Student: A methionine at the very tip of the chain marks one edge of this site. The target is a glycosyl hydrolase family 32 C-terminal domain-containing protein from Bacillaceae: MTMDAGSEEIENSLGQYELELDFKSTDADTFGLELFESETEGLVLEFDRKAQTVCLNREKFAAAFGGEFGFVRSSSLKIDDTVKVQVFADRSIAEIFINDGEVVFTARVFPKEESNGIKLFSDGKISFSYKKHELNQGISM

The starting design is a 63-residue minibinder: NPNLPEFRAFAVYKKGGERYLLAPPDRGVQAKSAADARRVVERHLRANGVDPKSATIFVHRPQ

Predicted structure:
Amino acid sequence: MTMDAGSEEIENSLGQYELELDFKSTDADTFGLELFESETEGLVLEFDRKAQTVCLNREKFAAAFGGEFGFVRSSSLKIDDTVKVQVFADRSIAEIFINDGEVVFTARVFPKEESNGIKLFSDGKISFSYKKHELNQGISM
Amino acid sequence: NPNLPEFRAFAVYKKGGERYLLAPPDRGVQAKSAADARRVVERHLRANGVDPKSATIFVHRPQ
């Protein structure tokens, strides 16, 4: 699949899911995805080829935390032609594995009911592929 | 031991053509190491009738 510079909602989910996503970003410098996305909210995972970084940004949920602070975490990441992302999410937690665990983020957010979108974004033309799997609750002890 | 490191640890497995997520309730896993946290998840899998070799187990410390 391909997209031009801009954004595209690719999926949505009200339940537990696993998302496997591969980016190819030969013409883009900045690209990524938003989870729990709506007009007002989104957990932003951004890759920057020039900076060689990945950033997880919860600032669009800052109002739910009293509005006084933003939560931005970043890590260095060598960005070549392909970036692999694996997400395990429910309604309030995302576990995000980048390049088979080279970088791992955990984020807890409290999304509004309508904030259920999965959106890609890029400043240039990109190729991507994804698979999404719904997950049932396992029996816990 | 309240001073043990806390890990995010969970497993994904298939049963009857469906995918399942098994995670400790509400909290991470307190363990001395990632290997010990993995063993906790393996014990839960066995208790639920799942062979740990048939599951994918994830263990990490949040940044």

How do they meet?

Tutor: The binder's second strand pairs with the target's tail at N136 and G138, just before that methionine, M141. Its other strands cover the target's F88, E95 and F97. All structures and binding outcomes here are predictions, with no experiment behind them.

Student: The binder's V50, in a loop, has no lasting target contact. Does the V50I mutant bind less well than the start?

Tutor: No, it is predicted to bind better and becomes the best design so far. I50 rests against the target's I139, probably because the extra carbon brings it within reach.

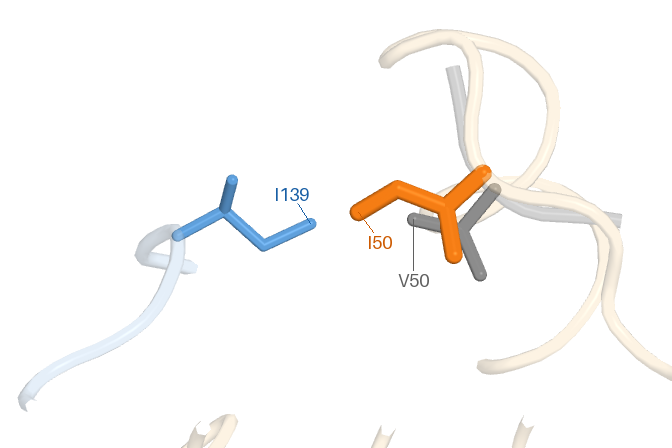
V50I beside the target's I139, with the old side chain gray, the new one orange and target residues blue. These views use one predicted model apiece and draw its polar contacts as dashes; a bond that most other predictions lack is treated as absent in the text.

Student: The binder's F10 lies on the target's F88, E95 and F97, and its L22 on the target's I139 and M141. After the strand swaps F10L and L22M, does it attach better?

Tutor: Yes, in the model, and both carry forward. Each keeps its partners, while the binder's L21 gains the target's F88 and its V29 gains M141. Flexible methionine may suit the tail, but this mutant cannot separate the swaps.

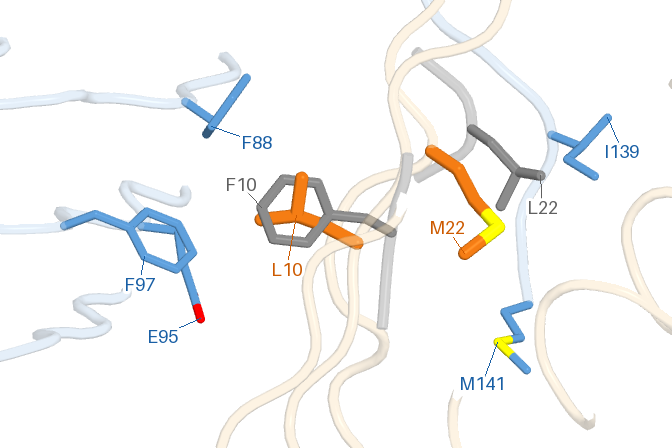
F10L and L22M with the target's F88, E95, F97, I139 and M141.

Student: A9, on the binder's first strand, makes no regular contact. Is A9V a gain or a loss?

Tutor: Seemingly a gain in predicted binding, so it joins the best design so far. V9 only grazes the target's M141, which explains little. Valine's preference for strands may steady the binder.

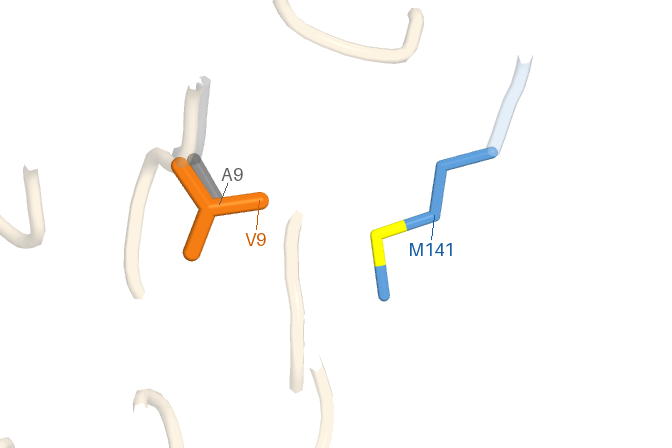
A9V near the target's M141.

Student: The binder's loop residue A23 brushes the target's D90 and I139. Is A23S a stronger binder?

Tutor: No, it is expected to bind about as well, so A23 stays. Serine hydrogen-bonds to D90, perhaps only repaying the cost of taking both groups from water.

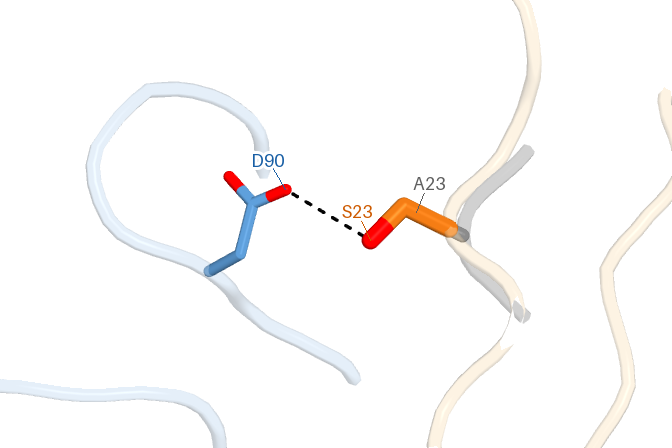
A23S with the target's D90.

Student: F58, on the binder's third strand, sits against the target's F88 and F97. How does F58K affect recognition?

Tutor: Predicted recognition looks essentially the same, and F58 remains. Lysine keeps both partners and hydrogen-bonds to the target's Q86, while the binder's L21 leaves F88 and its P24 leaves the target's I93. Lysine's carbon chain probably stands in for part of the ring.

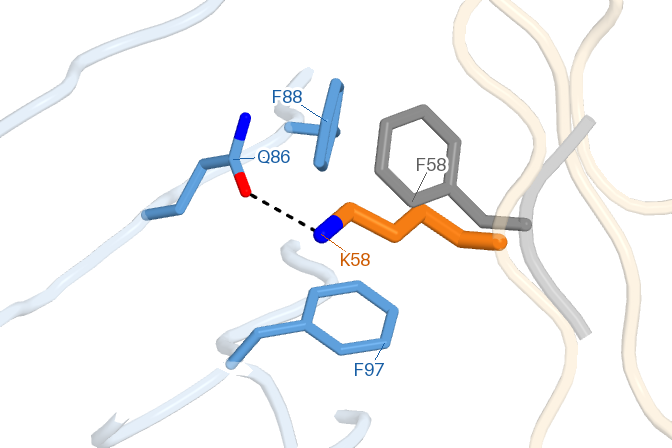
F58K with the target's Q86, F88 and F97.

Student: The binder's loop residue P25 leans on the target's M141. Give me a call on P25I: keep, cut or indifferent?

Tutor: Cut; computed binding worsens. Isoleucine still meets M141, and the binder's R8 gains the target's T106, so contacts don't explain it. Proline's rigidity may hold the loop in shape.

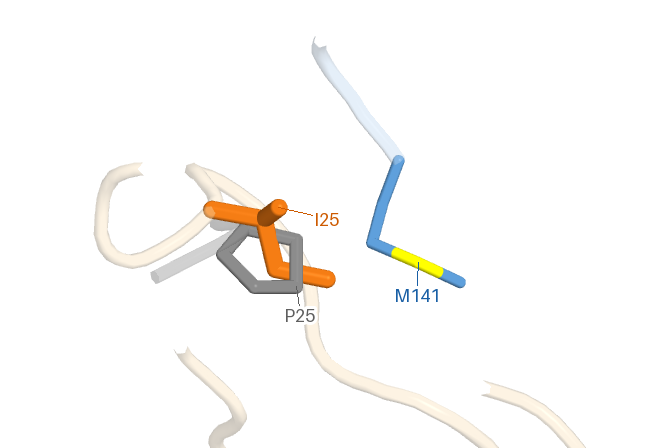
P25I beside the target's M141.

Student: H44, in the binder's helix, presses on the target's I139 and M141 and hydrogen-bonds to the backbone of S140. Does H44I bind less well than the best design so far?

Tutor: Yes, far less well by prediction, so it is dropped. Isoleucine merely skims I139 and M141 and cannot make that bond. The binder's V41 and I50 lose the tail too, although its V9 gains M141. Histidine's shape and polar ring probably position the tail for its neighbours.

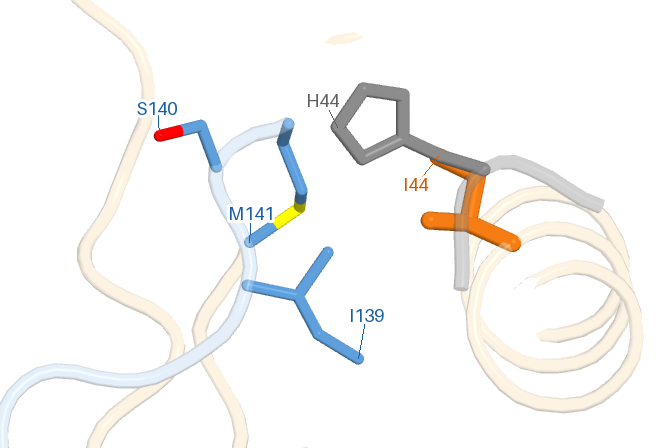
H44I with the target's I139, S140 and M141.

Student: The binder's loop residue R61 has no settled target partner. Does R61E attach better?

Tutor: No, about as before in the model, and R61 stays. Glutamate finds no partner either, which is probably why reversing the charge matters little.

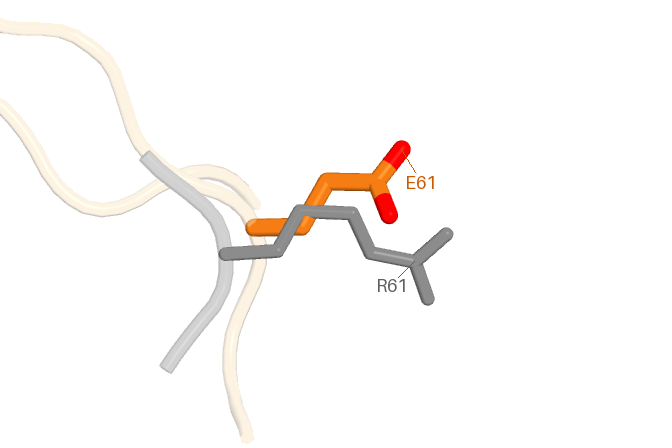
R61E, with no target residue close enough to draw.

Student: The binder's G28 and S54 also sit in loops without lasting contacts. Are G28K and S54K together a gain or a loss?

Tutor: Seemingly a large loss in predicted binding, so neither is kept. Neither lysine engages the target. The binder's L10 loses the target's F97, its V12 loses L135, and its R19 loses a hydrogen bond to N136, though new contacts reach the target's T106 and H133. Replacing glycine might distort the backbone, but either swap could be responsible.

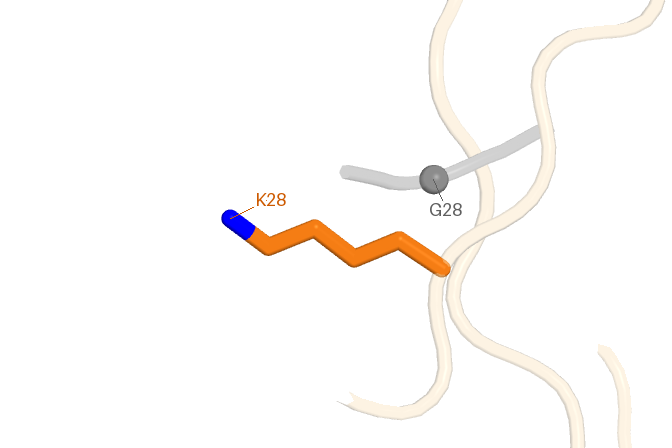
G28K, with no target residue near enough to show.

Student: The binder's terminal Q63 touches the target's V103. Is Q63Y a stronger binder?

Tutor: No, its computed binding is similar, and Q63 stays. It trades V103 for a hydrogen bond from its backbone to the target's R73, apparently an even exchange.

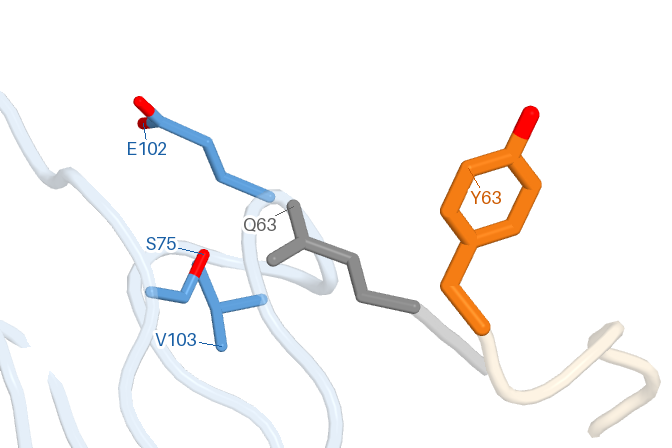
Q63Y with the target's S75, E102 and V103.

Student: The binder's N1 has no stable contact, and its A23 lightly touches the target's D90 and I139. What do N1G and A23S do to recognition?

Tutor: It looks essentially unchanged in the prediction, so neither carries forward. G1 stays unengaged, and S23 again bonds to D90 without evident benefit.

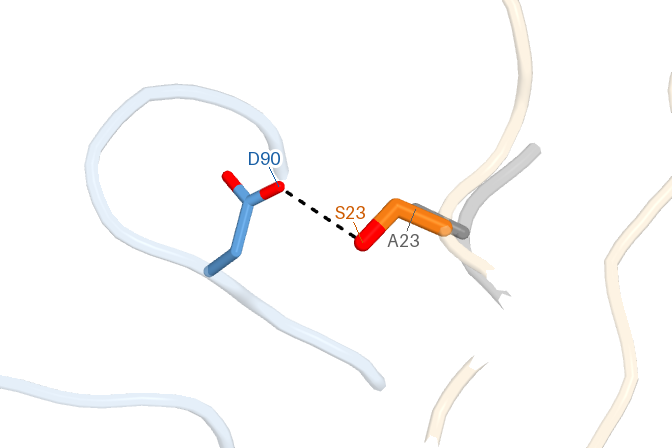
A23S beside the target's D90.

Student: The binder's L10 covers the target's F88, E95 and F97, and its Q63 meets the target's V103. L10Y with Q63I: keep, cut or indifferent?

Tutor: Cut; predicted binding worsens greatly. Y10 touches and hydrogen-bonds to E95 but leaves both aromatic rings, and I63 just grazes the target's V104. Contacts with the target's L135, Q16 and I93 also go. Tyrosine's hydroxyl may draw it off the hydrophobic patch, though that swap isn't isolated.

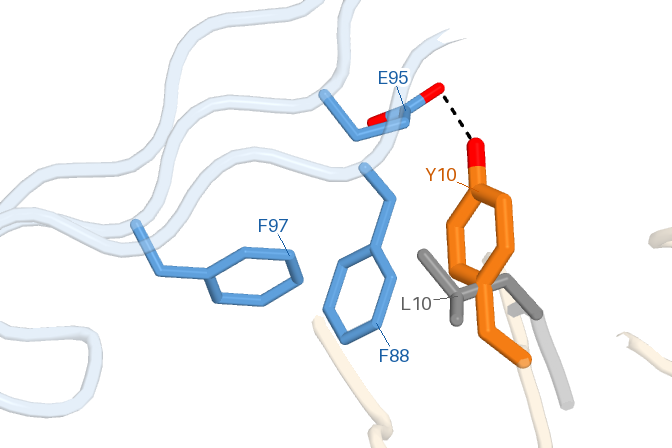
L10Y with the target's F88, E95 and F97.

Student: The binder's M22 lies against the target's I139 and M141. Does the reversal M22L bind less well?

Tutor: Yes, less well in the model, so methionine stays and earns credit of its own. Leucine keeps both partners, but the binder's L21 slips off the target's F88. F58K loses that contact harmlessly, so methionine's fit against the tail may matter more.

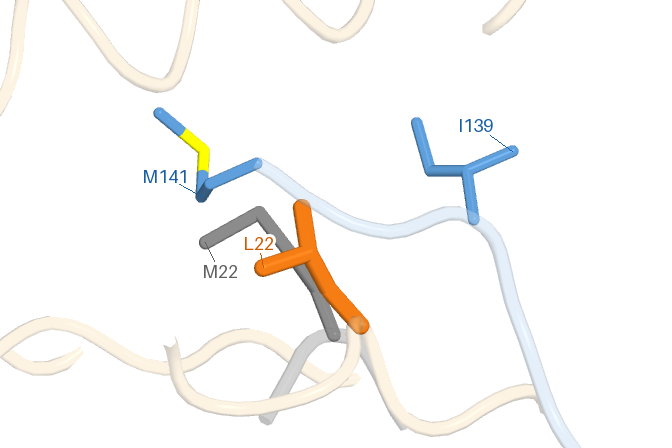
M22L with the target's I139 and M141.

Student: Neither N1 nor R27, both in binder loops, holds on to the target. After N1G and R27S, does the binder attach better?

Tutor: No, predicted attachment is about as before, and neither is adopted. The new residues also lack regular contacts, the likely reason.

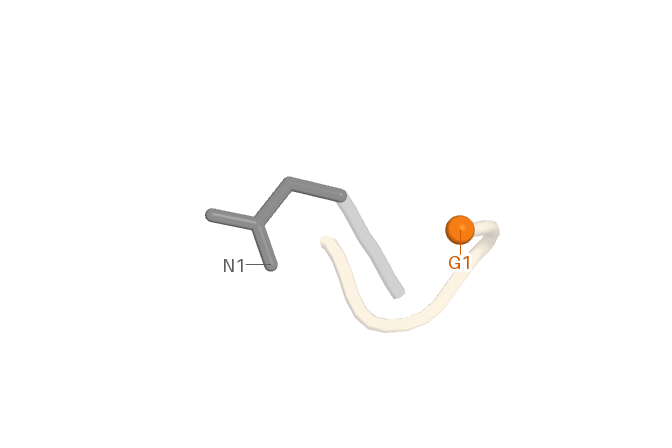
N1G, with no target residue within drawing range.

Student: V40, in the binder's helix, only just reaches the target's M141. Is V40W a gain or a loss?

Tutor: Seemingly a loss in computed binding, so V40 stays. Tryptophan settles on M141, as does the binder's V9, but its V41 loses hold. The large ring may crowd out a better arrangement.

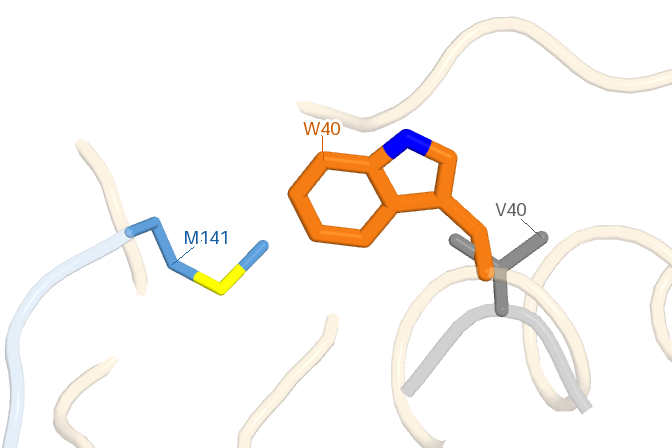
V40W beside the target's M141.

Student: The binder's L10 contacts the target's F88, E95 and F97, while its H44 holds I139, S140 and M141 of the tail. Is L10F with H44D a stronger binder?

Tutor: No, it is predicted to be weaker and is set aside. F10 keeps the same partners, D44 retains only M141, and the binder's L21 loses F88. Given H44I, losing histidine is a plausible cause, but F10 may contribute.

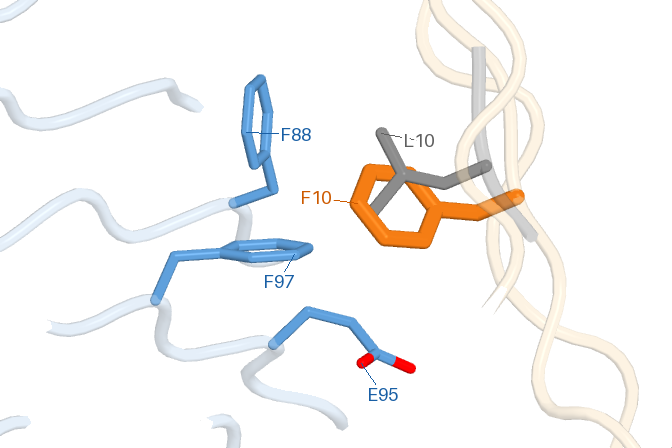
L10F with the target's F88, E95 and F97.

Student: The binder's M22 touches the target's I139 and M141, and its F58 the target's F88 and F97. How do M22K and F58I affect recognition?

Tutor: Predicted recognition suffers badly, and neither is kept. The model cannot place this binder reliably, so there are no contacts to read. A charge against the hydrophobic tail could be costly, as could shrinking F58.

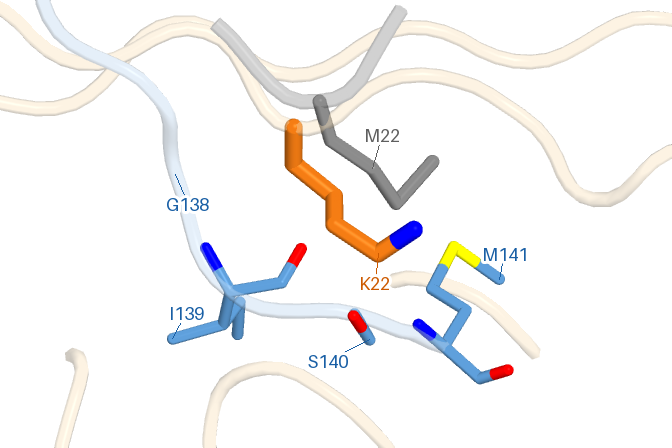
M22K with the target's G138, I139, S140 and M141.

Student: Which design comes out best overall?

Tutor: The one carrying A9V, F10L, L22M and V50I: NPNLPEFRVLAVYKKGGERYLMAPPDRGVQAKSAADARRVVERHLRANGIDPKSATIFVHRPQ

Its modelled interface is confident, and it is predicted to bind far better than the start.

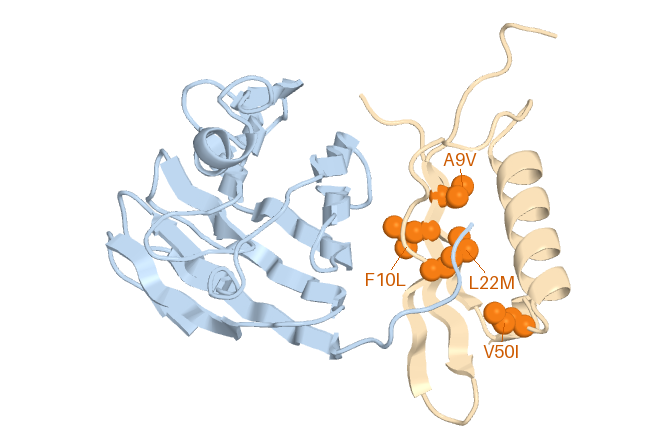
The final complex, with the target pale blue, the binder pale orange and the side chains from A9V, F10L, L22M and V50I as orange spheres.

Student: What does this target want from a binder?

Tutor: The predictions favor a strand whose backbone, at binder positions 19 and 21, pairs with the target's N136 and G138. Around the target's I139 and M141, they favor well-fitted binder side chains: methionine at 22, proline at 25, isoleucine at 50, valine at 9, and histidine at 44, which also bonds to the tail's backbone.

Over the target's F88 and F97, they favor nonpolar contact, supplied by the binder's L10 and F58, although lysine is tolerated at 58. The binder's R19, D26 and H60 add polar links to the target's E18, R108 and E95, respectively, though no swap tests them.

The predictions argue against tryptophan at binder position 40 and the replacements tried for P25 and H44. Tyrosine at 10 and lysine at 22, 28 or 54 are suspect, but appear only in paired swaps. New hydrogen bonds from positions 23, 58 and 63 bring no predicted gain.